Q: What is the target?

A: A leucine-rich repeat protein from Leptospira kirschneri, possibly just one domain of it.

Q: The target sequence is: MTRIPNIRSLDGLSLCSSLLDLRVDSCKKIISLNGIENCIALNILSMIGLKLESLEPIRNLKRLEYVVFAGGTRISNRVDVLYNLPLLRELIVPKHAHLDLSRFPEGCNVRVVN

The starting antibody Fv is: VH: EVQLVESGGGLVQPKGSLKLSCAASGFTFGYRQMNWVRQAPGKGLEWVARIYSEFMESVTYYADSVKDRFTISRDDSQSMLYLQMNNLKTEDTAMYYCVRSNSAYWGQGTSVTVSS VL: DIQMTQSPASLSASVGETVTITCRASGNKIKWVAWFQQKQGKSPQLLVYNTSYLADGVPSRFSGSGSGTQYSLKINSLQPEDFGSYYCQHTGRGGDTFGGGTKLEIK

The two are predicted to dock like this:
Amino acid sequence: MTRIPNIRSLDGLSLCSSLLDLRVDSCKKIISLNGIENCIALNILSMIGLKLESLEPIRNLKRLEYVVFAGGTRISNRVDVLYNLPLLRELIVPKHAHLDLSRFPEGCNVRVVN
Amino acid sequence: EVQLVESGGGLVQPKGSLKLSCAASGFTFGYRQMNWVRQAPGKGLEWVARIYSEFMESVTYYADSVKDRFTISRDDSQSMLYLQMNNLKTEDTAMYYCVRSNSAYWGQGTSVTVSS
Amino acid sequence: DIQMTQSPASLSASVGETVTITCRASGNKIKWVAWFQQKQGKSPQLLVYNTSYLADGVPSRFSGSGSGTQYSLKINSLQPEDFGSYYCQHTGRGGDTFGGGTKLEIK
């Protein structure tokens, strides 16, 4: 597992194509996941204490199985990319994301947190 | 490289007990949901039990056929999955597989025979 | 609970033929269906996940399709290594359901 604490963006992840597990944990709120598009093998993404404008950078991370928003992480109201992750099995999202849970298959366990 | 290696199978009498183990390597074990799947000789696949990742506090689910007799558990610090099987019946005779989430990774199986 | 009714139970075919195996799912909920190949004496291997996505290393002659209650695995141009048993699977939050299996034999 690779941790990237206390940074504002992910632009430095240029050589992450073999990365499987990523935890982004910041005392300063990260506002962008730009750079993560290159982590094409990523299975697990944990986002802790972030303030995100968009989830668009994860759109093509088709191997994601576990996506976790924790530590007061906030996202925009539009999270439509999550519906199209073909291996997604566990998702922890904040209540303000307003997900339509019926758009997930029965095998995807979605937990909504405050 | 992902590896799952089951052990603990064997011959046991009806109403007996047996504990299966699965040693996992090559991935972050605590972050994956894990399953036991079994296959009786000459028969199809039957899901037995699931334990979710630590993200879901390792909650467990069981097939009706084994509920209250089998207990799935995990030791994330040792990367081990377990299946405690109590009050065994002849119908529990099968090859038991350890399976990681999304079923892309299966162990080689461990054989359990319940016979008097 | 989602039930998966797989057909046919057995199928004979020659190398080079194209075959289709089907699963009918109970209920109308959105389903992610997977397909597995199992050779005698071996563990099952994933072929297709989420209805139509090929697993890593699986030849492109395999394809999955379906929606609603009907799902199919198609194998184009059968090869000698394709003979064995095939299973469909639905994964639910509280458990999995496998189809009854299809034994594919060389003619």
């Amino acid at each position: 597992m690779t941790r990237i604490p206390n940074i504002r963006s992910l632009d430095g992840l240029s050589l992450c194509s073999s990365l499987l597990d990523l935890r982004v944990d910041s005392c300063k709120k990260i506002i962008s996941l730009n750079g993560i598009e290159n982590c094409i093998a990523l299975n697990i993404l944990s986002m802790i204490g972030l303030k995100l404008e968009s989830l668009e950078p994860i759109r093509n991370l088709k191997r994601l199985e576990y996506v976790v928003f924790a530590g007061g992480t906030r996202i925009s109201n539009r999270v439509d990319v999550l519906y199209n992750l073909p291996l997604l099995r566990e998702l922890i999202v904040p209540k303000h994301a307003h997900l339509d849970l019926s758009r997930f298959p029965e095998g995807c366990n979605v937990r909504v947190v405050n | 490289e992902v590896q799952l290696v089951e052990s603990g199978g064997g011959l046991v009498q009806p109403k007996g007990s047996l504990k299966l183990s699965c040693a996992a390597s090559g991935f972050t074990f605590g972050y994956r949901q894990m399953n036991w799947v079994r296959q009786a000789p000459g028969k199809g696949l039957e899901w037995v039990a699931r334990i979710y990742s630590e993200f879901m506090e390792s909650v467990t689910y069981y097939a009706d056929s084994v509920k209250d007799r089998f207990t799935i558990s995990r030791d994330d610090s040792q990367s081990m999955l377990y299946l405690q099987m109590n009050n065994l019946k002849t119908e529990d005779t099968a090859m038991y597989y350890c399976v990681r989430s999304n079923s892309a990774y299966w162990g080689q199986g461990t054989s359990v025979t319940v016979s008097s | 609970d989602i039930q998966m009714t797989q057909s046919p139970a057995s199928l004979s075919a020659s190398v080079g033929e194209t075959v289709t195996i089907t699963c009918r799912a109970s209920g109308n909920k959105i389903k992610w269906v997977a397909w597995f190949q199992q050779k005698q004496g071996k563990s099952p291997q994933l072929l297709v996940y989420n209805t139509s996505y090929l697993a890593d290393g699986v030849p492109s002659r395999f394809s999955g399709s379906g929606s609603g209650t009907q799902y199919s695995l198609k194998i184009n141009s059968l090869q000698p290594e394709d003979f064995g048993s095939y299973y469909c699977q639905h994964t639910g939050r509280g458990g999995d359901t496998f189809g009854g299996g299809t034994k594919l034999e060389i003619k």

Where is the site?

A: It spans strands and loops, with charged residues such as Glu65, Arg89, Glu90 and Glu106 beside nonpolar ones such as Ile44, Pro86 and Leu87. Antibody residues are marked HC (heavy chain) or LC (light chain) and numbered sequentially along each chain; unmarked residues are the target's. All structures and binding outcomes here are computed, not measured. Each step is compared with the parent, the best design so far.

Q: HC Thr28 hydrogen-bonds to Asp21, and HC Met56 packs against Glu90, Asn109 and Arg111. Does HC Thr28Tyr + HC Met56Trp hold the target more tightly?

A: Seemingly not; its predicted grip loosens greatly. No reliable pose emerges. Either large ring might crowd the interface, but their effects can't be separated.

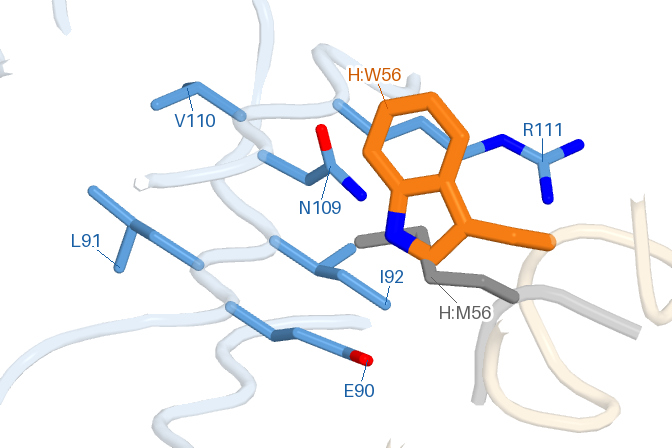
HC Met56Trp near Glu90, Asn109 and Arg111, with the old side chain gray, the new one orange and target residues blue. Dashes in these pictures mark polar contacts in a single prediction; the text goes by what most predictions agree on, which may be fewer bonds.

Q: HC Arg50 lies near the like-charged Arg89, and HC Ser101 hydrogen-bonds to Glu65 and Tyr66. Is HC Arg50Ser + HC Ser101Leu better, worse or the same?

A: Far worse, by prediction, and its placement is uncertain. Leucine cannot make serine's hydrogen bonds, which may outweigh any relief of charge repulsion.

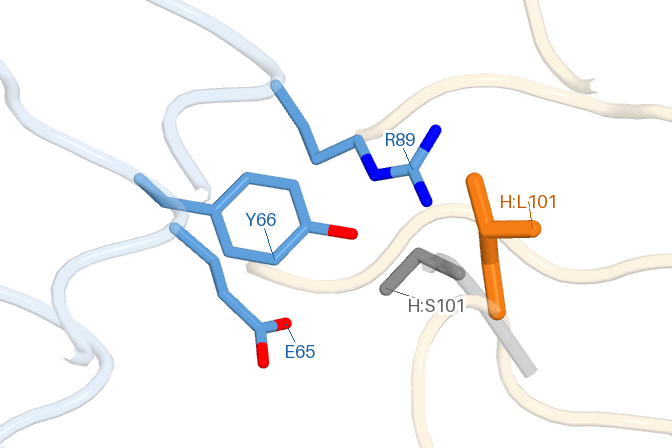
HC Ser101Leu with Glu65, Tyr66 and Arg89.

Q: HC Phe55, in CDR-H2, rests on Ile44, Tyr66 and Val68, and its backbone hydrogen-bonds to Arg111. Is binding impaired by HC Phe55Gly?

A: Not at all; predicted binding is enhanced, and this becomes the parent. Only the backbone bond remains. Perhaps the ring fits awkwardly, or glycine lets the loop adopt a more favorable shape.

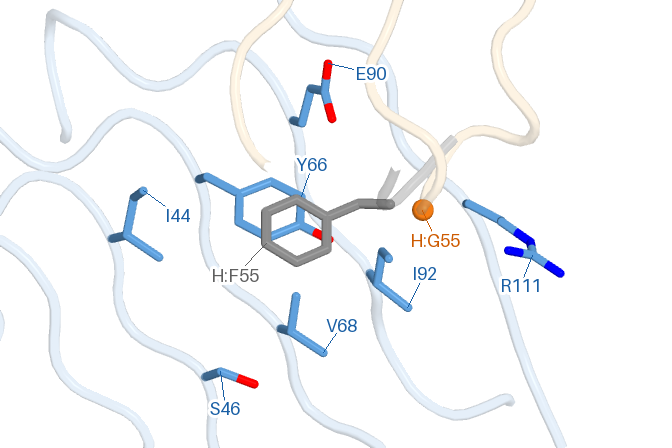
HC Phe55Gly with Ile44, Tyr66, Val68 and Arg111.

Q: HC Arg32 now touches Ile44, hydrogen-bonds to Asn43 and forms a salt bridge with Glu65. LC Asn50 sits against Pro86. Does HC Arg32Phe + LC Asn50Asp grip more tightly?

A: Seemingly not; the modelled grip loosens. The ring meets the same residues without polar bonds, and the aspartate stays on Pro86. HC Tyr31 shifts from Met1 to Arg23, and HC Asn102 loses its bond to the Leu87 backbone. Either change could be responsible.

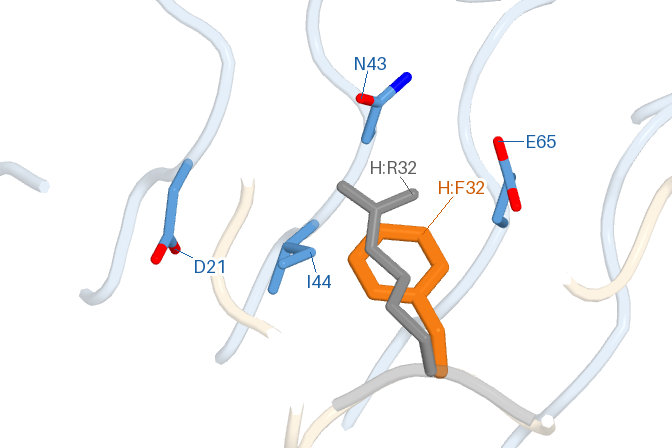
HC Arg32Phe with Asn43, Ile44 and Glu65.

Q: LC Ala55, in CDR-L2, has no stable contact with the target. How does LC Ala55Glu compare with the parent?

A: It is predicted to be about the same, so the parent stays. The glutamate pairs with Arg63, but LC Asp56 gives up that same salt bridge, so this looks like an exchange of partners. LC His90 also loses its bond to Glu106, while HC Asn102 gains contact with Glu65.

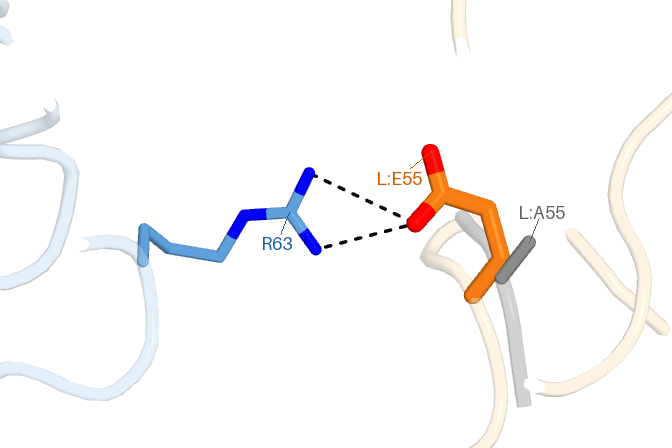
LC Ala55Glu with Arg63.

Q: LC Trp32, in CDR-L1, lies across Pro86, Leu87, Arg89 and Pro105. Does LC Trp32Phe impair binding?

A: Yes, severely, in the prediction. Phenylalanine keeps Arg89 and Pro105 and reaches Gly107, but leaves Pro86 and Leu87. Tryptophan's broader ring probably spans these loops in a way the smaller one cannot.

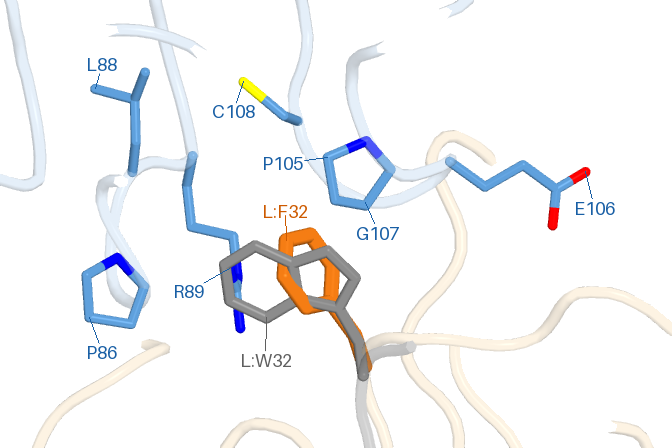
LC Trp32Phe with Pro86, Arg89, Pro105 and Gly107.

Q: LC Lys29 only grazes Glu106, and LC Asn50 rests on Pro86. Does LC Lys29Arg + LC Asn50Asp hold on more firmly?

A: Seemingly not; the computed hold weakens. The contacts are unchanged and don't explain it. LC Asn50Asp now appears in two weaker variants, so a charge against nonpolar Pro86 is suspect, though unproven.

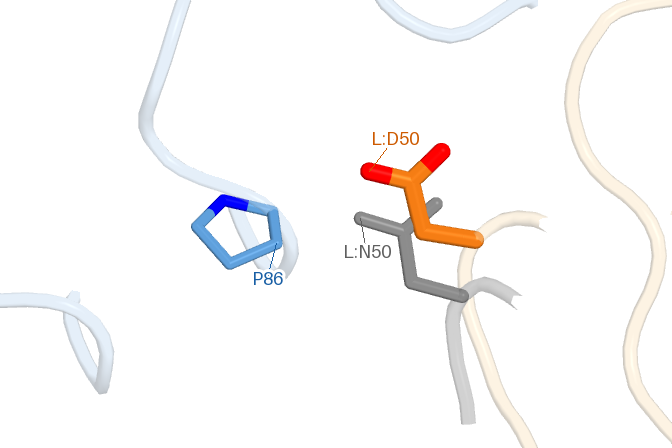
LC Asn50Asp with Pro86.

Q: HC Met56 nestles among Glu90, Leu91, Asn109 and Arg111. Is HC Met56Phe better, worse or the same?

A: Worse, the prediction says, although the ring keeps those contacts and adds Tyr66, Ile92 and Val110. Flexible methionine may follow this surface better than a rigid ring, which would also fit the earlier tryptophan result.

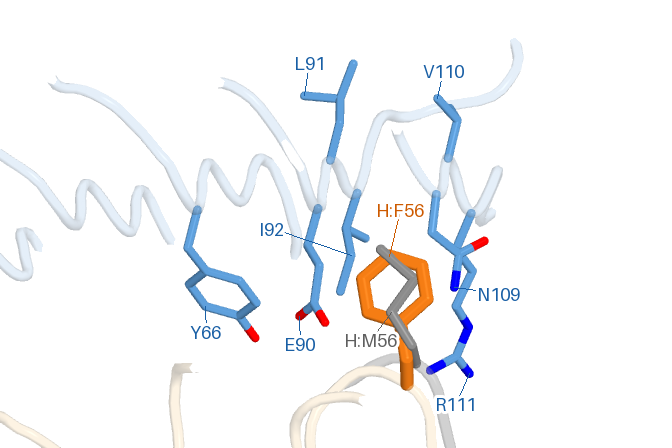
HC Met56Phe with Tyr66, Glu90, Leu91, Asn109 and Arg111.

Q: HC Asn102, in CDR-H3, hydrogen-bonds to Glu65, Arg89 and the Leu87 backbone. Is binding impaired by HC Asn102Met?

A: Yes, modelled binding is impaired. Methionine merely leans on Arg89, and LC His90 loses its bond to Glu106. This spot seems to suit an amide, which can both donate and accept hydrogen bonds.

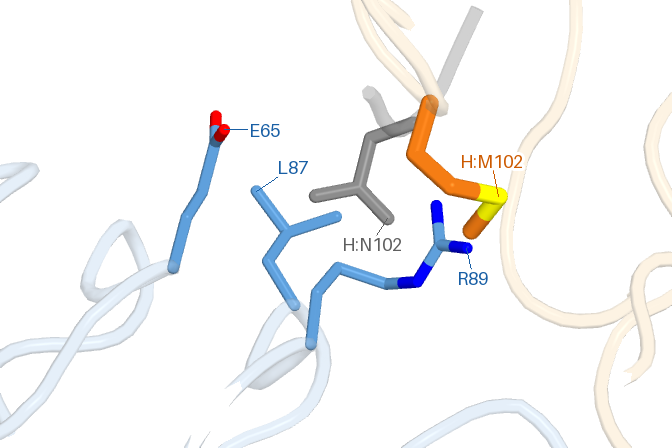
HC Asn102Met with Glu65, Leu87 and Arg89.

Q: HC Gly55 bonds to Arg111 through its backbone, and HC Ser101 hydrogen-bonds to Glu65. Does HC Gly55Thr + HC Ser101Phe tighten the grip?

A: Seemingly not; the predicted grip is much looser, with no trustworthy pose. Branched threonine might strain CDR-H2, and phenylalanine lacks serine's hydroxyl, but neither can be singled out.

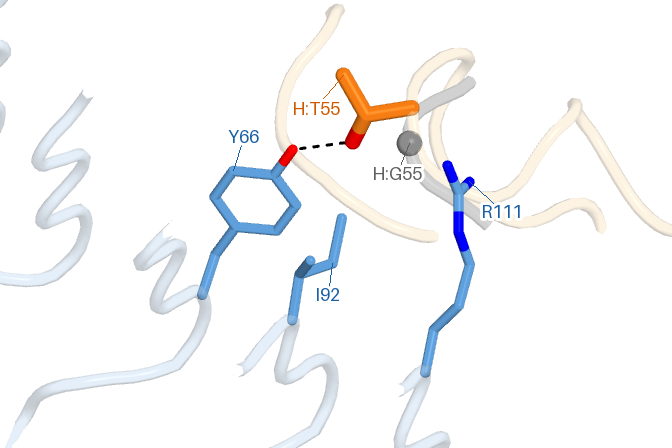
HC Gly55Thr with Tyr66, Ile92 and Arg111.

Q: HC Ser101Tyr replaces that same partner of Glu65. Better, worse or the same?

A: Worse, as computed. The tyrosine lies against Arg89 instead of bonding to Glu65, and neighboring HC Asn102 loses its Leu87 bond and its packing on Leu87 and Arg89. Bulk here probably displaces the loop, consistent with the leucine and phenylalanine variants.

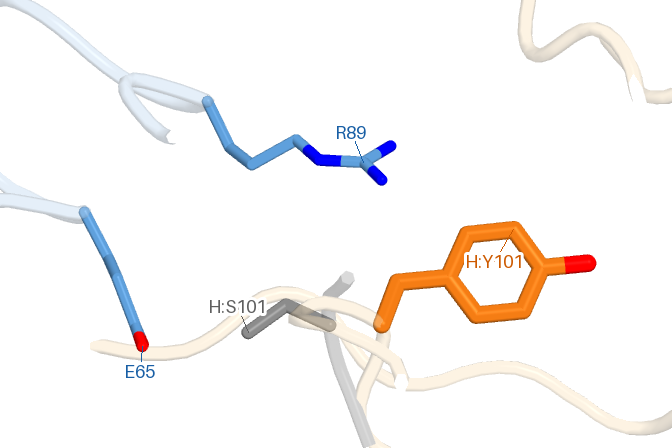
HC Ser101Tyr with Glu65 and Arg89.

Q: HC Arg50 is still near Arg89, and HC Gly55 still bonds to Arg111. Does HC Arg50Glu + HC Gly55Asp impair binding?

A: Yes, predicted binding is badly impaired, and no dependable pose is found. Acids near arginines look attractive, but the aspartate may be repelled by Glu90 or restrict the loop. HC Arg50 might also support the antibody's own structure.

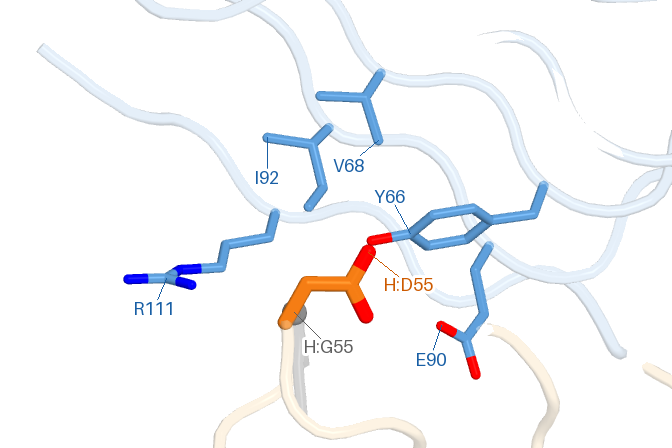
HC Gly55Asp laid onto the parent's pose, with Tyr66, Glu90 and Arg111.

Q: LC Ala55 lacks a lasting contact, and LC Gly92, in CDR-L3, just brushes Glu106 and Gly107. Does LC Ala55Glu + LC Gly92Thr hold on more tightly?

A: Seemingly yes, by prediction, and both changes enter the parent. The glutamate again takes Arg63 from LC Asp56, while threonine packs against Glu106. Since the glutamate alone made little difference, the threonine probably supplies the gain, by itself or in combination.

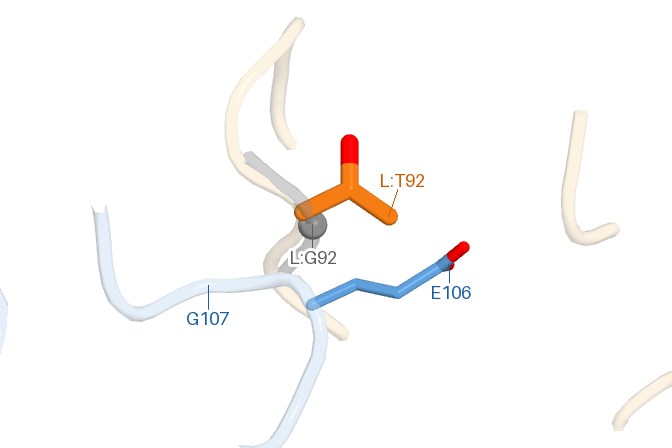
LC Gly92Thr with Glu106 and Gly107.

Q: HC Arg32 now forms salt bridges with Asp21 and Glu65, bonds to Asn43 and touches Ile44. LC Arg93 meets Glu106 backbone to backbone and rests on Asn109. Is HC Arg32Ile + LC Arg93Lys better, worse or the same?

A: Better, in the prediction, making it the new parent. Isoleucine packs against Ile44 and Glu65, and lysine keeps its predecessor's contacts. HC Arg100 picks up Asn43, LC Lys31 bonds to the Ser102 backbone and LC Tyr53 reaches Lys62, though the bonds from HC Glu57 to Arg111 and HC Asn102 to Leu87 disappear. Compact isoleucine may fit where phenylalanine did not, but neither was tested alone.

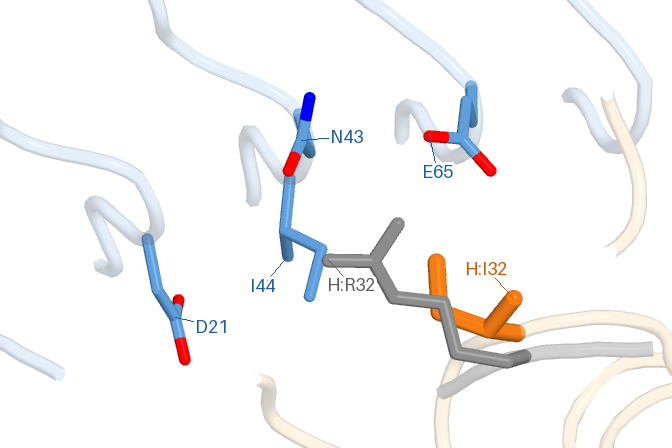
HC Arg32Ile with Asp21, Asn43, Ile44 and Glu65.

Q: HC Tyr105 hardly reaches Arg63, and the framework residue LC Tyr49 covers Pro86 and Leu87. Is binding impaired by HC Tyr105Ala + LC Tyr49Trp?

A: No, predicted binding is preserved, and the parent stays. Alanine makes no stable contact, while tryptophan keeps Leu87 and trades Pro86 for Lys62 and Arg63. The two bonds just lost return, but packing on Glu65 slips, so gains and losses may cancel.

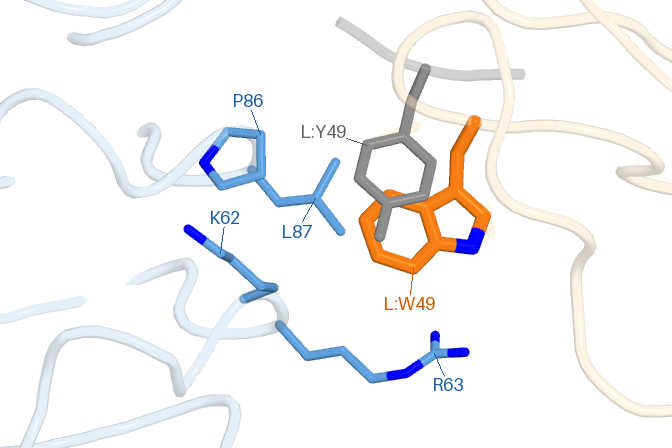
LC Tyr49Trp with Lys62, Arg63, Pro86 and Leu87.

Q: Which design is best overall?

A: The one carrying HC Arg32Ile + HC Phe55Gly + LC Ala55Glu + LC Gly92Thr + LC Arg93Lys. It is predicted to bind far better than the start, with a confidently modelled interface.

Its sequence is: VH: EVQLVESGGGLVQPKGSLKLSCAASGFTFGYIQMNWVRQAPGKGLEWVARIYSEGMESVTYYADSVKDRFTISRDDSQSMLYLQMNNLKTEDTAMYYCVRSNSAYWGQGTSVTVSS VL: DIQMTQSPASLSASVGETVTITCRASGNKIKWVAWFQQKQGKSPQLLVYNTSYLEDGVPSRFSGSGSGTQYSLKINSLQPEDFGSYYCQHTTKGGDTFGGGTKLEIK

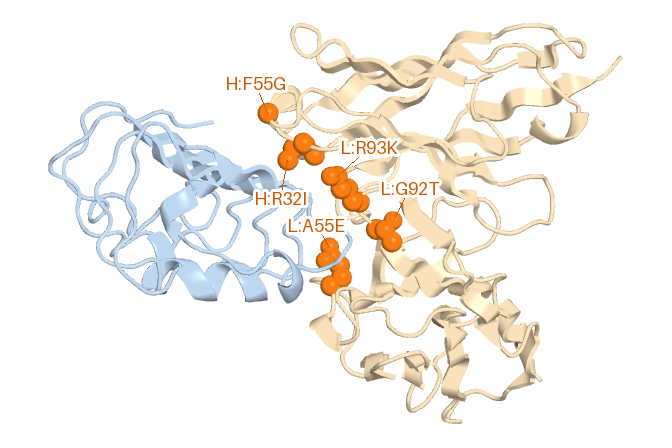
The whole final complex, with the target pale blue, the binder pale orange and side chains that differ from the start as orange spheres.

Q: What does this target want from a binder?

A: The predictions favor small polar side chains at HC Ser101 and HC Asn102, bonding to Glu65 alongside the salt bridge from HC Arg100. Near Glu90 and Arg111, they favor glycine at HC 55 and flexible methionine at HC 56, with HC Gln33 and HC Ser53 bonding to Glu90. LC 32 wants tryptophan's broad ring by Pro105, and Arg63 pairs with an acid at LC 55 or LC 56. Isoleucine at HC 32, threonine at LC 92 and lysine at LC 93 are favored too, though each arrived with another change.

The predictions argue against bulk at HC 101, rings at HC 55 or HC 56, a nonpolar HC 102 and a smaller ring at LC 32. More tentatively, they discourage aspartate at LC 50 and replacing HC Arg50. Here, fit appears to matter more than simply touching more of the target.